# Substitutions in a nanobody designed against HypA

The target is hydrogenase expression protein HypA from a Saprospirales bacterium.

Target sequence: MTAREFIQNLPSRVAPEAISGKNASFSFDLSGDDGGQFAVMVKDDKVEVVEGKPANADCEVRGNATDFMKVIRGELNPMMALFTGKIKVSNQKALMEYAKVFGLSK

Starting nanobody, numbered sequentially along the chain: QVQLQESGGGLVQAGGSLRLSCAASGTTGTFDHMGWYRQAPGKERELVAGIINGRSRSYADSVKSRFTISRDNAKNTVYLQMNSLKPEDTAVYYCAAAYEGEPFFLYWGQGTQVTVSS

Here is the predicted structure of the unmutated complex.
């Protein structure tokens, strides 16, 4: 599964009760093959994904697609990814709240 | 409230040495990861050195063999010994720390300026 496929499938993977009452927007900027730029919006008990770079996301997540998928597969510890700069995060509090929902942590 | 405070920065001649310290307060336990980042004017903040899980050390290629990271777990304190300093090491140096149980969350210090003159 590519990073592009994983993000684009988030709407079907996230149960509404896991995000009930939540409102947030995320930008994913994943370089390399099988990556891309995605806006991920959490509102109205659902997740929506649109290709492209949003103007004002609550949190931007940047890294290459390979490292991102290593985190998803549990092959790279998310704190190791953050600490070593493989994954960069503009709003840590926002990402921490949604990390489990997005499959970025256990 | 967790707070990280850096000290030991300053002006130094090329070839000289500095030792940075970072002390944590407001903690309830020992950090799992601690390290140092730096940010030069007009550049993004980059990892310089880190201690992961209290054991494994990681260094940026540009500072290997010149910088040594160390940690005093009893005090939640991390140090950076910087030897053979070069003008390109000029930056604001930030202490960072993390608990394994708080994914994607780093605690940050306010930064300390290091200036290396030629």
């Amino acid at each position: 599964m590519t990073a592009r496929e994983f993000i684009q499938n988030l709407p079907s993977r996230v149960a509404p009760e896991a995000i009930s009452g939540k409102n947030a927007s995320f930008s994913f900027d994943l370089s390399g093959d099988d990556g891309g730029q995605f806006a991920v919006m959490v509102k109205d008990d659902k997740v929506e994904v649109v290709e492209g770079k949003p103007a004002n996301a609550d949190c931007e997540v940047r890294g290459n697609a390979t490292d991102f998928m290593k985190v998803i597969r549990g092959e790279l510890n998310p704190m190791m990814a953050l600490f070593t700069g493989k994954i960069k995060v503009s709003n840590q509090k926002a990402l921490m709240e949604y990390a489990k929902v997005f499959g970025l942590s256990k | 409230q967790v707070q990280l405070q850096e000290s030991g920065g300053g002006l130094v001649q090329a070839g000289g040495s500095l030792r940075l310290s970072c002390a944590a307060s407001g903690t309830t336990g020992t950090f799992d990861h601690m390290g140092w980042y730096r940010q030069a004017p007009g550049k993004e903040r980059e990892l310089v050195a880190g201690i992961i899980n209290g054991r494994s050390r990681s260094y940026a290629d540009s500072v290997k063999s010149r910088f040594t990271i160390s940690r005093d777990n009893a005090k939640n304190t991390v140090y950076l010994q910087m030897n053979s300093l070069k003008p390109e090491d000029t930056a604001v140096y930030y202490c960072a720390a993390a608990y394994e149980g708080e994914p994607f969350f780093l605690y940050w210090g306010q930064g300390t300026q290091v200036t290396v003159s030629s």

Every structure and outcome here is a computed prediction, not a laboratory measurement.

## Trial 1: Phe104Trp

The binder's Phe104, in CDR3, rests among target Pro78, Leu82, Ile87, Leu95 and Leu104. Could Phe104Trp cost the binder some of its grip?

No, the predicted grip tightens greatly, and this variant becomes the current lead. Tryptophan keeps those contacts, adds target Val71, Ala81 and Val89, and hydrogen-bonds to the backbone of target Leu104. Its larger ring probably fills this hydrophobic pocket better, while supplying an NH donor that phenylalanine lacks.

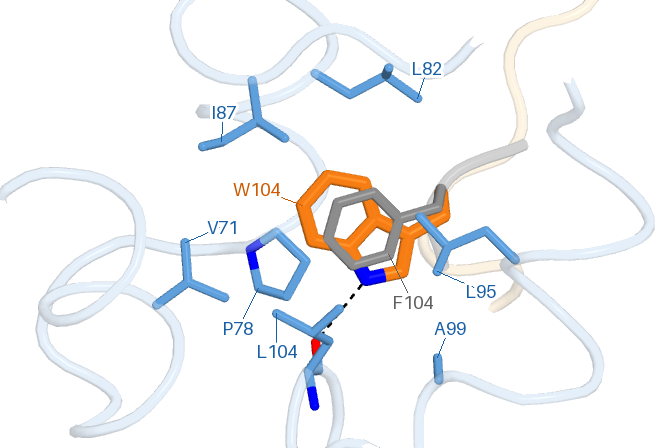
Phe104Trp near target Val71, Pro78, Leu82 and Leu104, with the old side chain gray, the new one orange and target residues blue. In every panel, a dashed line is a polar contact in that particular model; the text follows the consensus of the predictions, so the two can differ.

## Trial 2: Phe105Ser

Next along CDR3, Phe105 lies against target Gln92, Lys93 and Met96. Would Phe105Ser be a step backward?

Yes, predicted binding worsens, so the substitution is dropped. Serine retains only the Met96 contact and seems too small to cover this stretch of target helix.

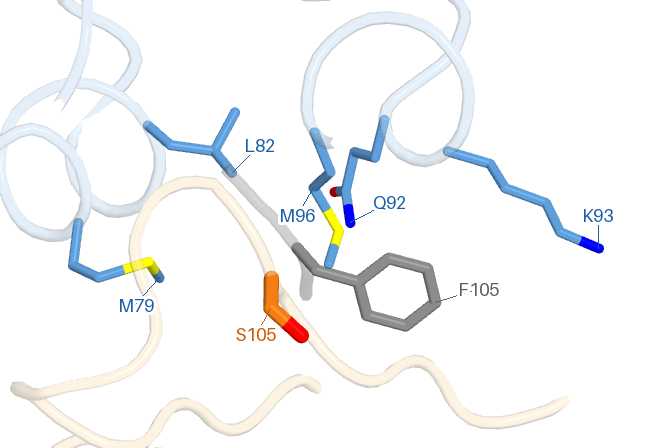
Phe105Ser beside target Gln92, Lys93 and Met96.

## Trial 3: Trp104Gly

The binder's Trp104 occupies the pocket lined by target Val71, Pro78, Leu82 and their neighbors. Does Trp104Gly weaken binding?

Yes, severely in the prediction, and tryptophan stays. No reliable bound arrangement emerges. Glycine has no side chain to fill the pocket, so the binder probably loses its main anchor.

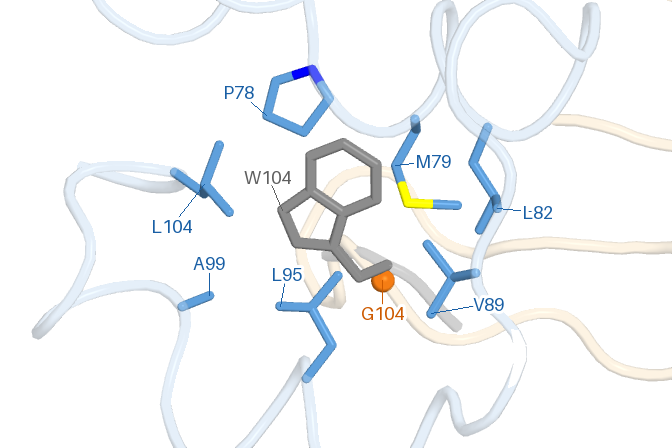
Trp104Gly with target Pro78, Leu82, Val89 and Leu104.

## Trial 4: Phe105Tyr and Leu106Ile

In CDR3, Phe105 touches target Gln92, Lys93 and Met96, while Leu106 meets target Leu82 and hydrogen-bonds through its backbone to Gln92. Is binding diminished in the Phe105Tyr, Leu106Ile variant?

No, modelled binding is enhanced, and the pair joins the current lead. Both residues preserve those contacts, and Ile106 also reaches target Phe83. Keeping a ring while reshaping its hydrophobic neighbor may refine the fit, though neither substitution can be credited alone.

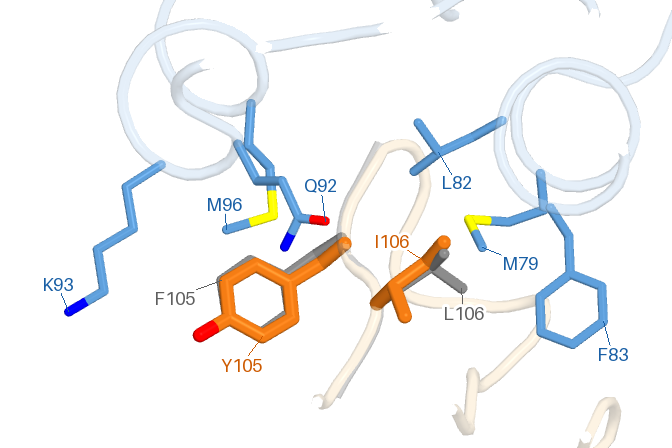
Phe105Tyr and Leu106Ile beside target Leu82, Phe83, Gln92 and Met96.

## Trial 5: His33Phe and Ala96Tyr

His33 in CDR1 leans on target Phe83, which Ala96 in CDR3 only grazes. Could His33Phe with Ala96Tyr loosen the binder's hold?

Yes, the predicted hold loosens drastically, and both are discarded. The model cannot place this variant with confidence. Bulkier rings may crowd the space around target Phe83, but either substitution could be responsible.

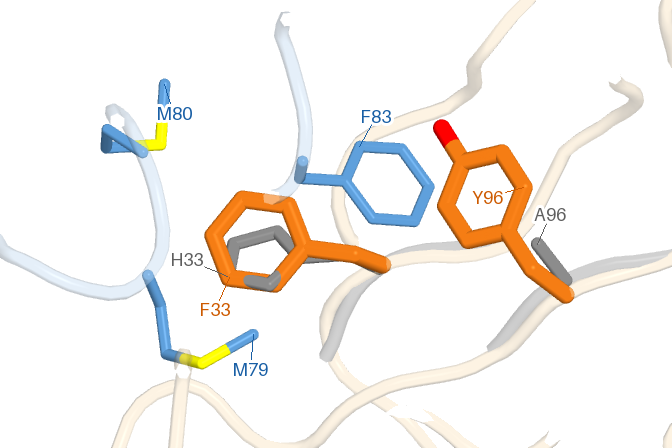
His33Phe and Ala96Tyr near target Met79, Met80 and Phe83.

## Trial 6: Trp104Phe

The binder's Trp104 still sits in its pocket, hydrogen-bonded to the backbone of target Leu104. Would Trp104Phe set the current lead back?

Yes, computed binding worsens sharply, so Trp104 remains. Phenylalanine picks up target Ala99 but loses Val71, Ile87, Val89 and the hydrogen bond. An aromatic ring alone apparently cannot replace tryptophan's size and donor.

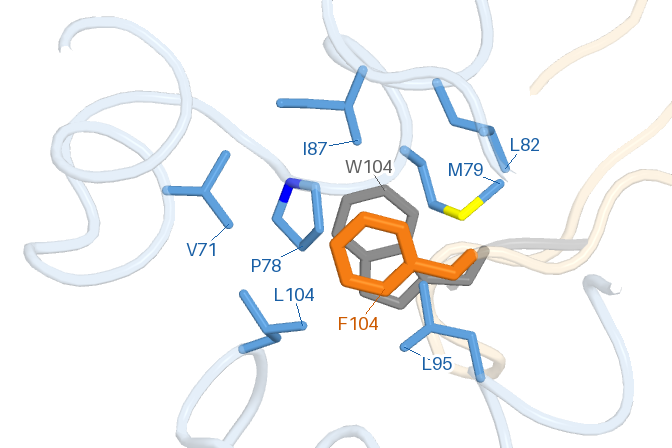
Trp104Phe among target Val71, Pro78, Ile87 and Leu104.

## Trial 7: Ile52Gly

Ile52, in CDR2, presses against target Met80 and Phe83. Does Ile52Gly weaken binding?

No, it strengthens predicted binding and enters the current lead. Gly52 makes no lasting target contact, and binder Trp108 loses a hydrogen bond to target Gln92. However, binder Asp32 now reaches target Met79, and binder His33 gains Met79 and Met80. Removing bulk may let CDR1 settle closer to that helix.

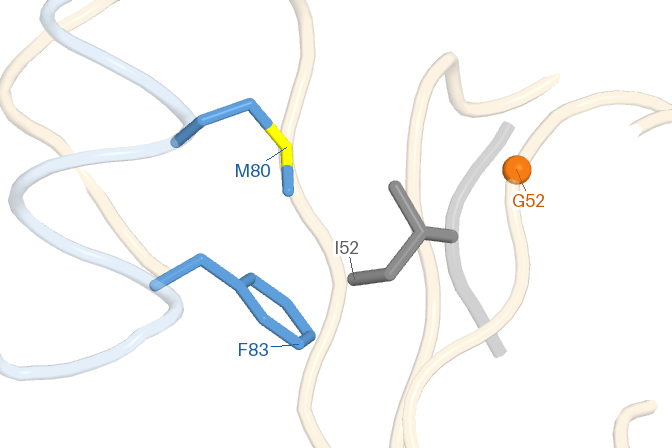
Ile52Gly beside target Met80 and Phe83.

## Trial 8: Trp104Tyr and Ile106Asp

The binder's Trp104 fills the pocket, and Ile106 covers target Leu82 and Phe83. Is binding diminished with Trp104Tyr and Ile106Asp?

Yes, it is predicted to be greatly diminished, and neither is kept. No dependable complex appears. Tyrosine may fit the pocket poorly, and aspartate would put a charge against nonpolar side chains, but these effects cannot be separated.

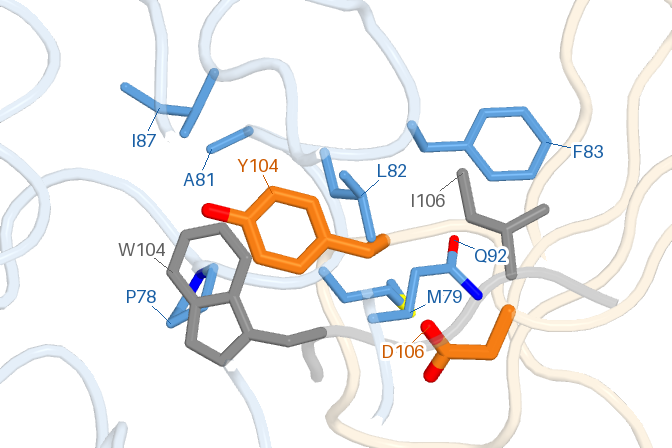
Trp104Tyr and Ile106Asp with target Pro78, Leu82, Phe83 and Gln92.

## Trial 9: Gly35Ser and Ala96Gly

Gly35 in CDR1 brushes target Phe83, and Ala96 in CDR3 now rests firmly on it. Could Gly35Ser with Ala96Gly cost the binder some grip?

Yes, the modelled grip is much looser, so the current lead stands. Ser35 gains contact with target Phe83, but Gly96 scarcely reaches it and the binder's framework Leu47 loses it. Trading a methyl group on one side for a hydroxyl on another may spoil the ring's nonpolar seat.

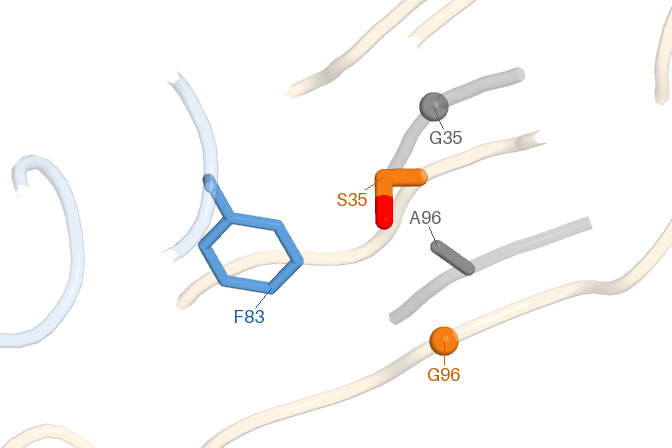
Gly35Ser and Ala96Gly around target Phe83.

## Trial 10: Trp104Phe

With Gly52 now in the binder, Trp104 keeps its pocket contacts and its hydrogen bond to target Leu104. Would Trp104Phe be a step backward in this setting?

Yes, predicted binding again worsens greatly, and tryptophan is retained. Phenylalanine touches target Ala99 but gives up Val71, Leu82, Ile87, Val89 and the hydrogen bond. A new salt bridge from binder Glu44 to target Lys88 evidently cannot offset an underfilled pocket.

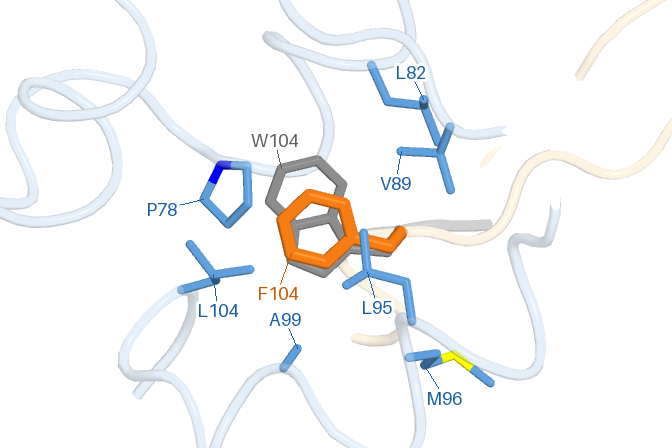
Trp104Phe among target Pro78, Leu82, Ala99 and Leu104.

## Trial 11: Glu100Trp and Ile106Gly

In CDR3, Glu100 touches target Met79, while Ile106 meets target Leu82 and Phe83 and bonds through its backbone to Gln92. Do Glu100Trp and Ile106Gly weaken binding?

Yes, markedly in the model, and both are set aside. The variant's position on the target becomes uncertain. Glycine would remove hydrophobic cover and loosen the loop, although the bulky Trp100 could also be at fault.

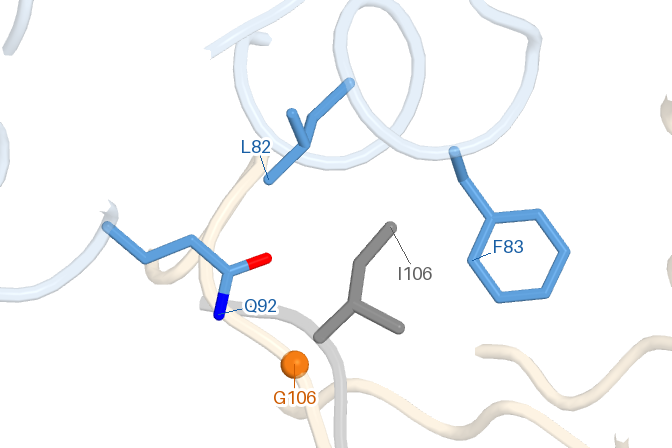
Ile106Gly beside target Leu82, Phe83 and Gln92.

## Trial 12: His33Ile and Tyr99His

His33 in CDR1 contacts target Met79, Met80 and Phe83, while Tyr99 in CDR3 just skims Met79. Is binding diminished in the His33Ile, Tyr99His variant?

No, computed binding is enhanced, making this the current lead. Both new residues touch the same partners as before. Binder Pro103 gains target Met79, while binder Tyr37 and Ala98 lose packing against target Phe83. Nonpolar isoleucine plausibly suits this greasy patch better than histidine, but its share of the gain is unknown.

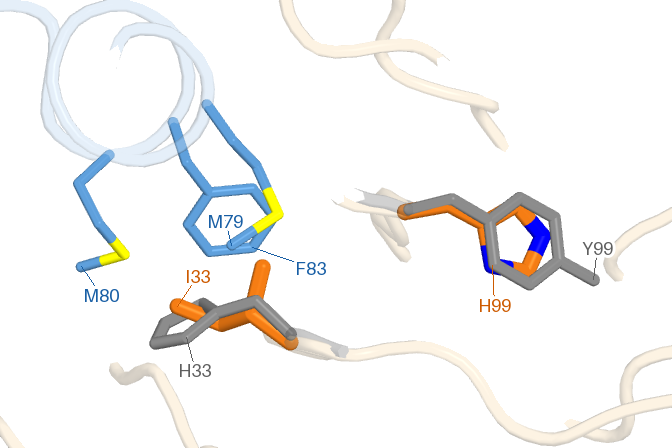
His33Ile and Tyr99His near target Met79, Met80 and Phe83.

## Trial 13: Glu102Asn

Glu102, in CDR3, lies against target Met96. Could Glu102Asn cost the binder some of its hold?

Yes, the predicted hold loosens, so glutamate stays. Asn102 hardly reaches target Met96, and binder Leu47 loses target Thr84. The shorter side chain may explain the decline, though the lost charge could matter too.

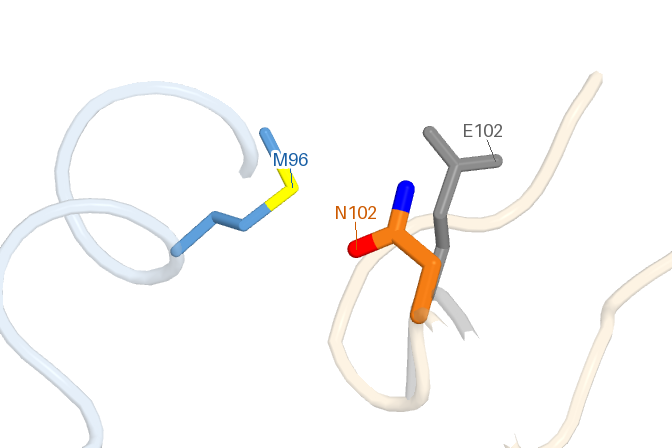
Glu102Asn beside target Met96.

## Trial 14: Ala96Gln and Tyr105Asp

In CDR3, Ala96 supports target Phe83, and Tyr105 covers target Gln92 and Met96. Would Ala96Gln with Tyr105Asp be a step backward?

Yes, modelled binding worsens steeply, and the pair is rejected. No trustworthy pose is found. Glutamine may be too large and polar beside target Phe83, while aspartate lacks tyrosine's broad packing surface; either could account for the result.

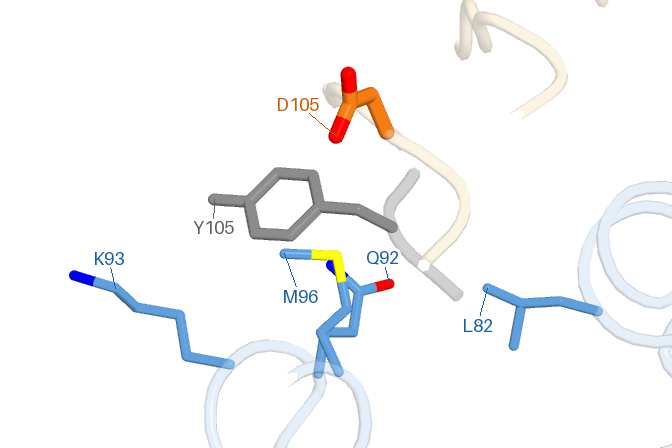
Tyr105Asp with target Leu82, Gln92, Lys93 and Met96.

## Trial 15: Ser58Ile and Pro103Thr

Ser58 in CDR2 has no consistent target contact. Pro103 in CDR3 touches target Pro78 and Met79, forming a backbone-to-backbone hydrogen bond with the latter. Do Ser58Ile and Pro103Thr weaken binding?

Yes, according to the prediction, and neither is carried forward. Ile58 only grazes target Thr84. Thr103 keeps target Pro78 and gains Ser105, but loses Met79 and the hydrogen bond. Proline's rigidity may help position the loop for that bond.

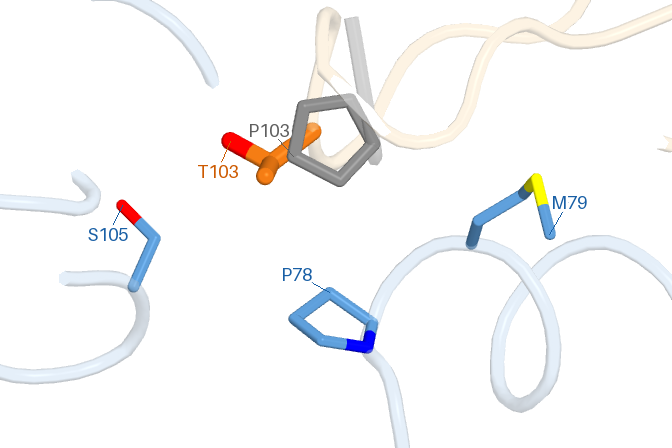
Pro103Thr near target Pro78, Met79 and Ser105.

## Trial 16: Arg57Thr and Pro103Thr

Arg57 in CDR2 makes no stable target contact, while binder Pro103 holds target Pro78 and Met79. Is binding diminished with Arg57Thr and Pro103Thr?

Yes, predicted binding falls a long way, leaving the current lead unchanged. Thr57 also stays clear of the target, and Thr103 again trades target Met79 for Ser105. The repeated loss points toward position 103 without isolating it, and the contacts do not clearly explain the larger drop.

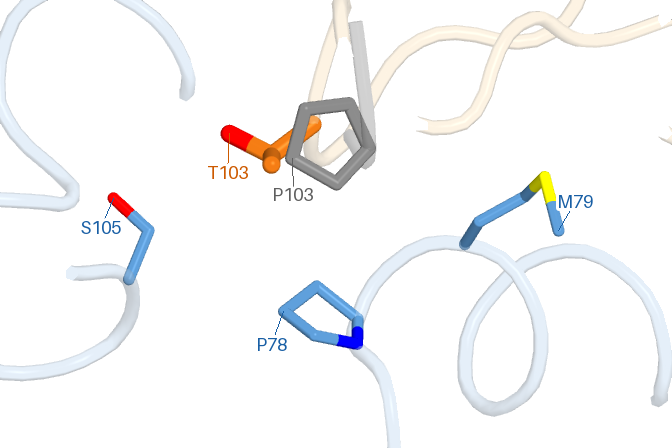
Pro103Thr with target Pro78, Met79 and Ser105.

## The final design

The best design comes from trial 12 and is predicted to bind far better than the start, with a confidently modelled interface. It carries His33Ile, Ile52Gly, Tyr99His, Phe104Trp, Phe105Tyr and Leu106Ile.

Final sequence: QVQLQESGGGLVQAGGSLRLSCAASGTTGTFDIMGWYRQAPGKERELVAGIGNGRSRSYADSVKSRFTISRDNAKNTVYLQMNSLKPEDTAVYYCAAAHEGEPWYIYWGQGTQVTVSS

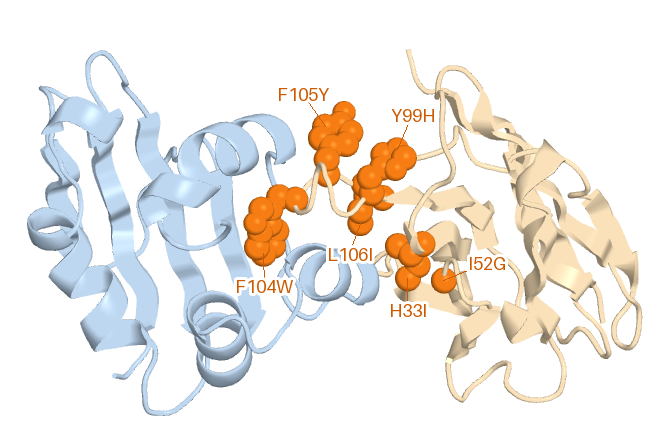
The final complex, with the target pale blue, the binder pale orange and side chains that differ from the start as orange spheres.

## What this target wants from a binder

Above all, the predictions favor tryptophan at binder position 104, filling the hydrophobic pocket and hydrogen-bonding to the backbone of target Leu104. Around it, they favor Pro103 against target Pro78 and Met79, the long Glu102 on target Met96, a ring at 105 over target Gln92 and Met96, and a branched hydrophobic residue at 106 against target Leu82 and Phe83.

The target's Met79, Met80 and Phe83 patch appears to prefer compact, nonpolar partners: binder Ile33, Ala96 and Leu47, with glycine at 52 leaving room. The binder's Tyr37, Glu44 and Glu100 add polar links to the target's Phe83 backbone, Arg62 and Asn77, respectively.

The predictions argue most directly against shrinking binder residues 102, 104 or 105. On the weaker evidence of paired substitutions, they also disfavor replacing Ala96 or Pro103, or putting aspartate or glycine at 106.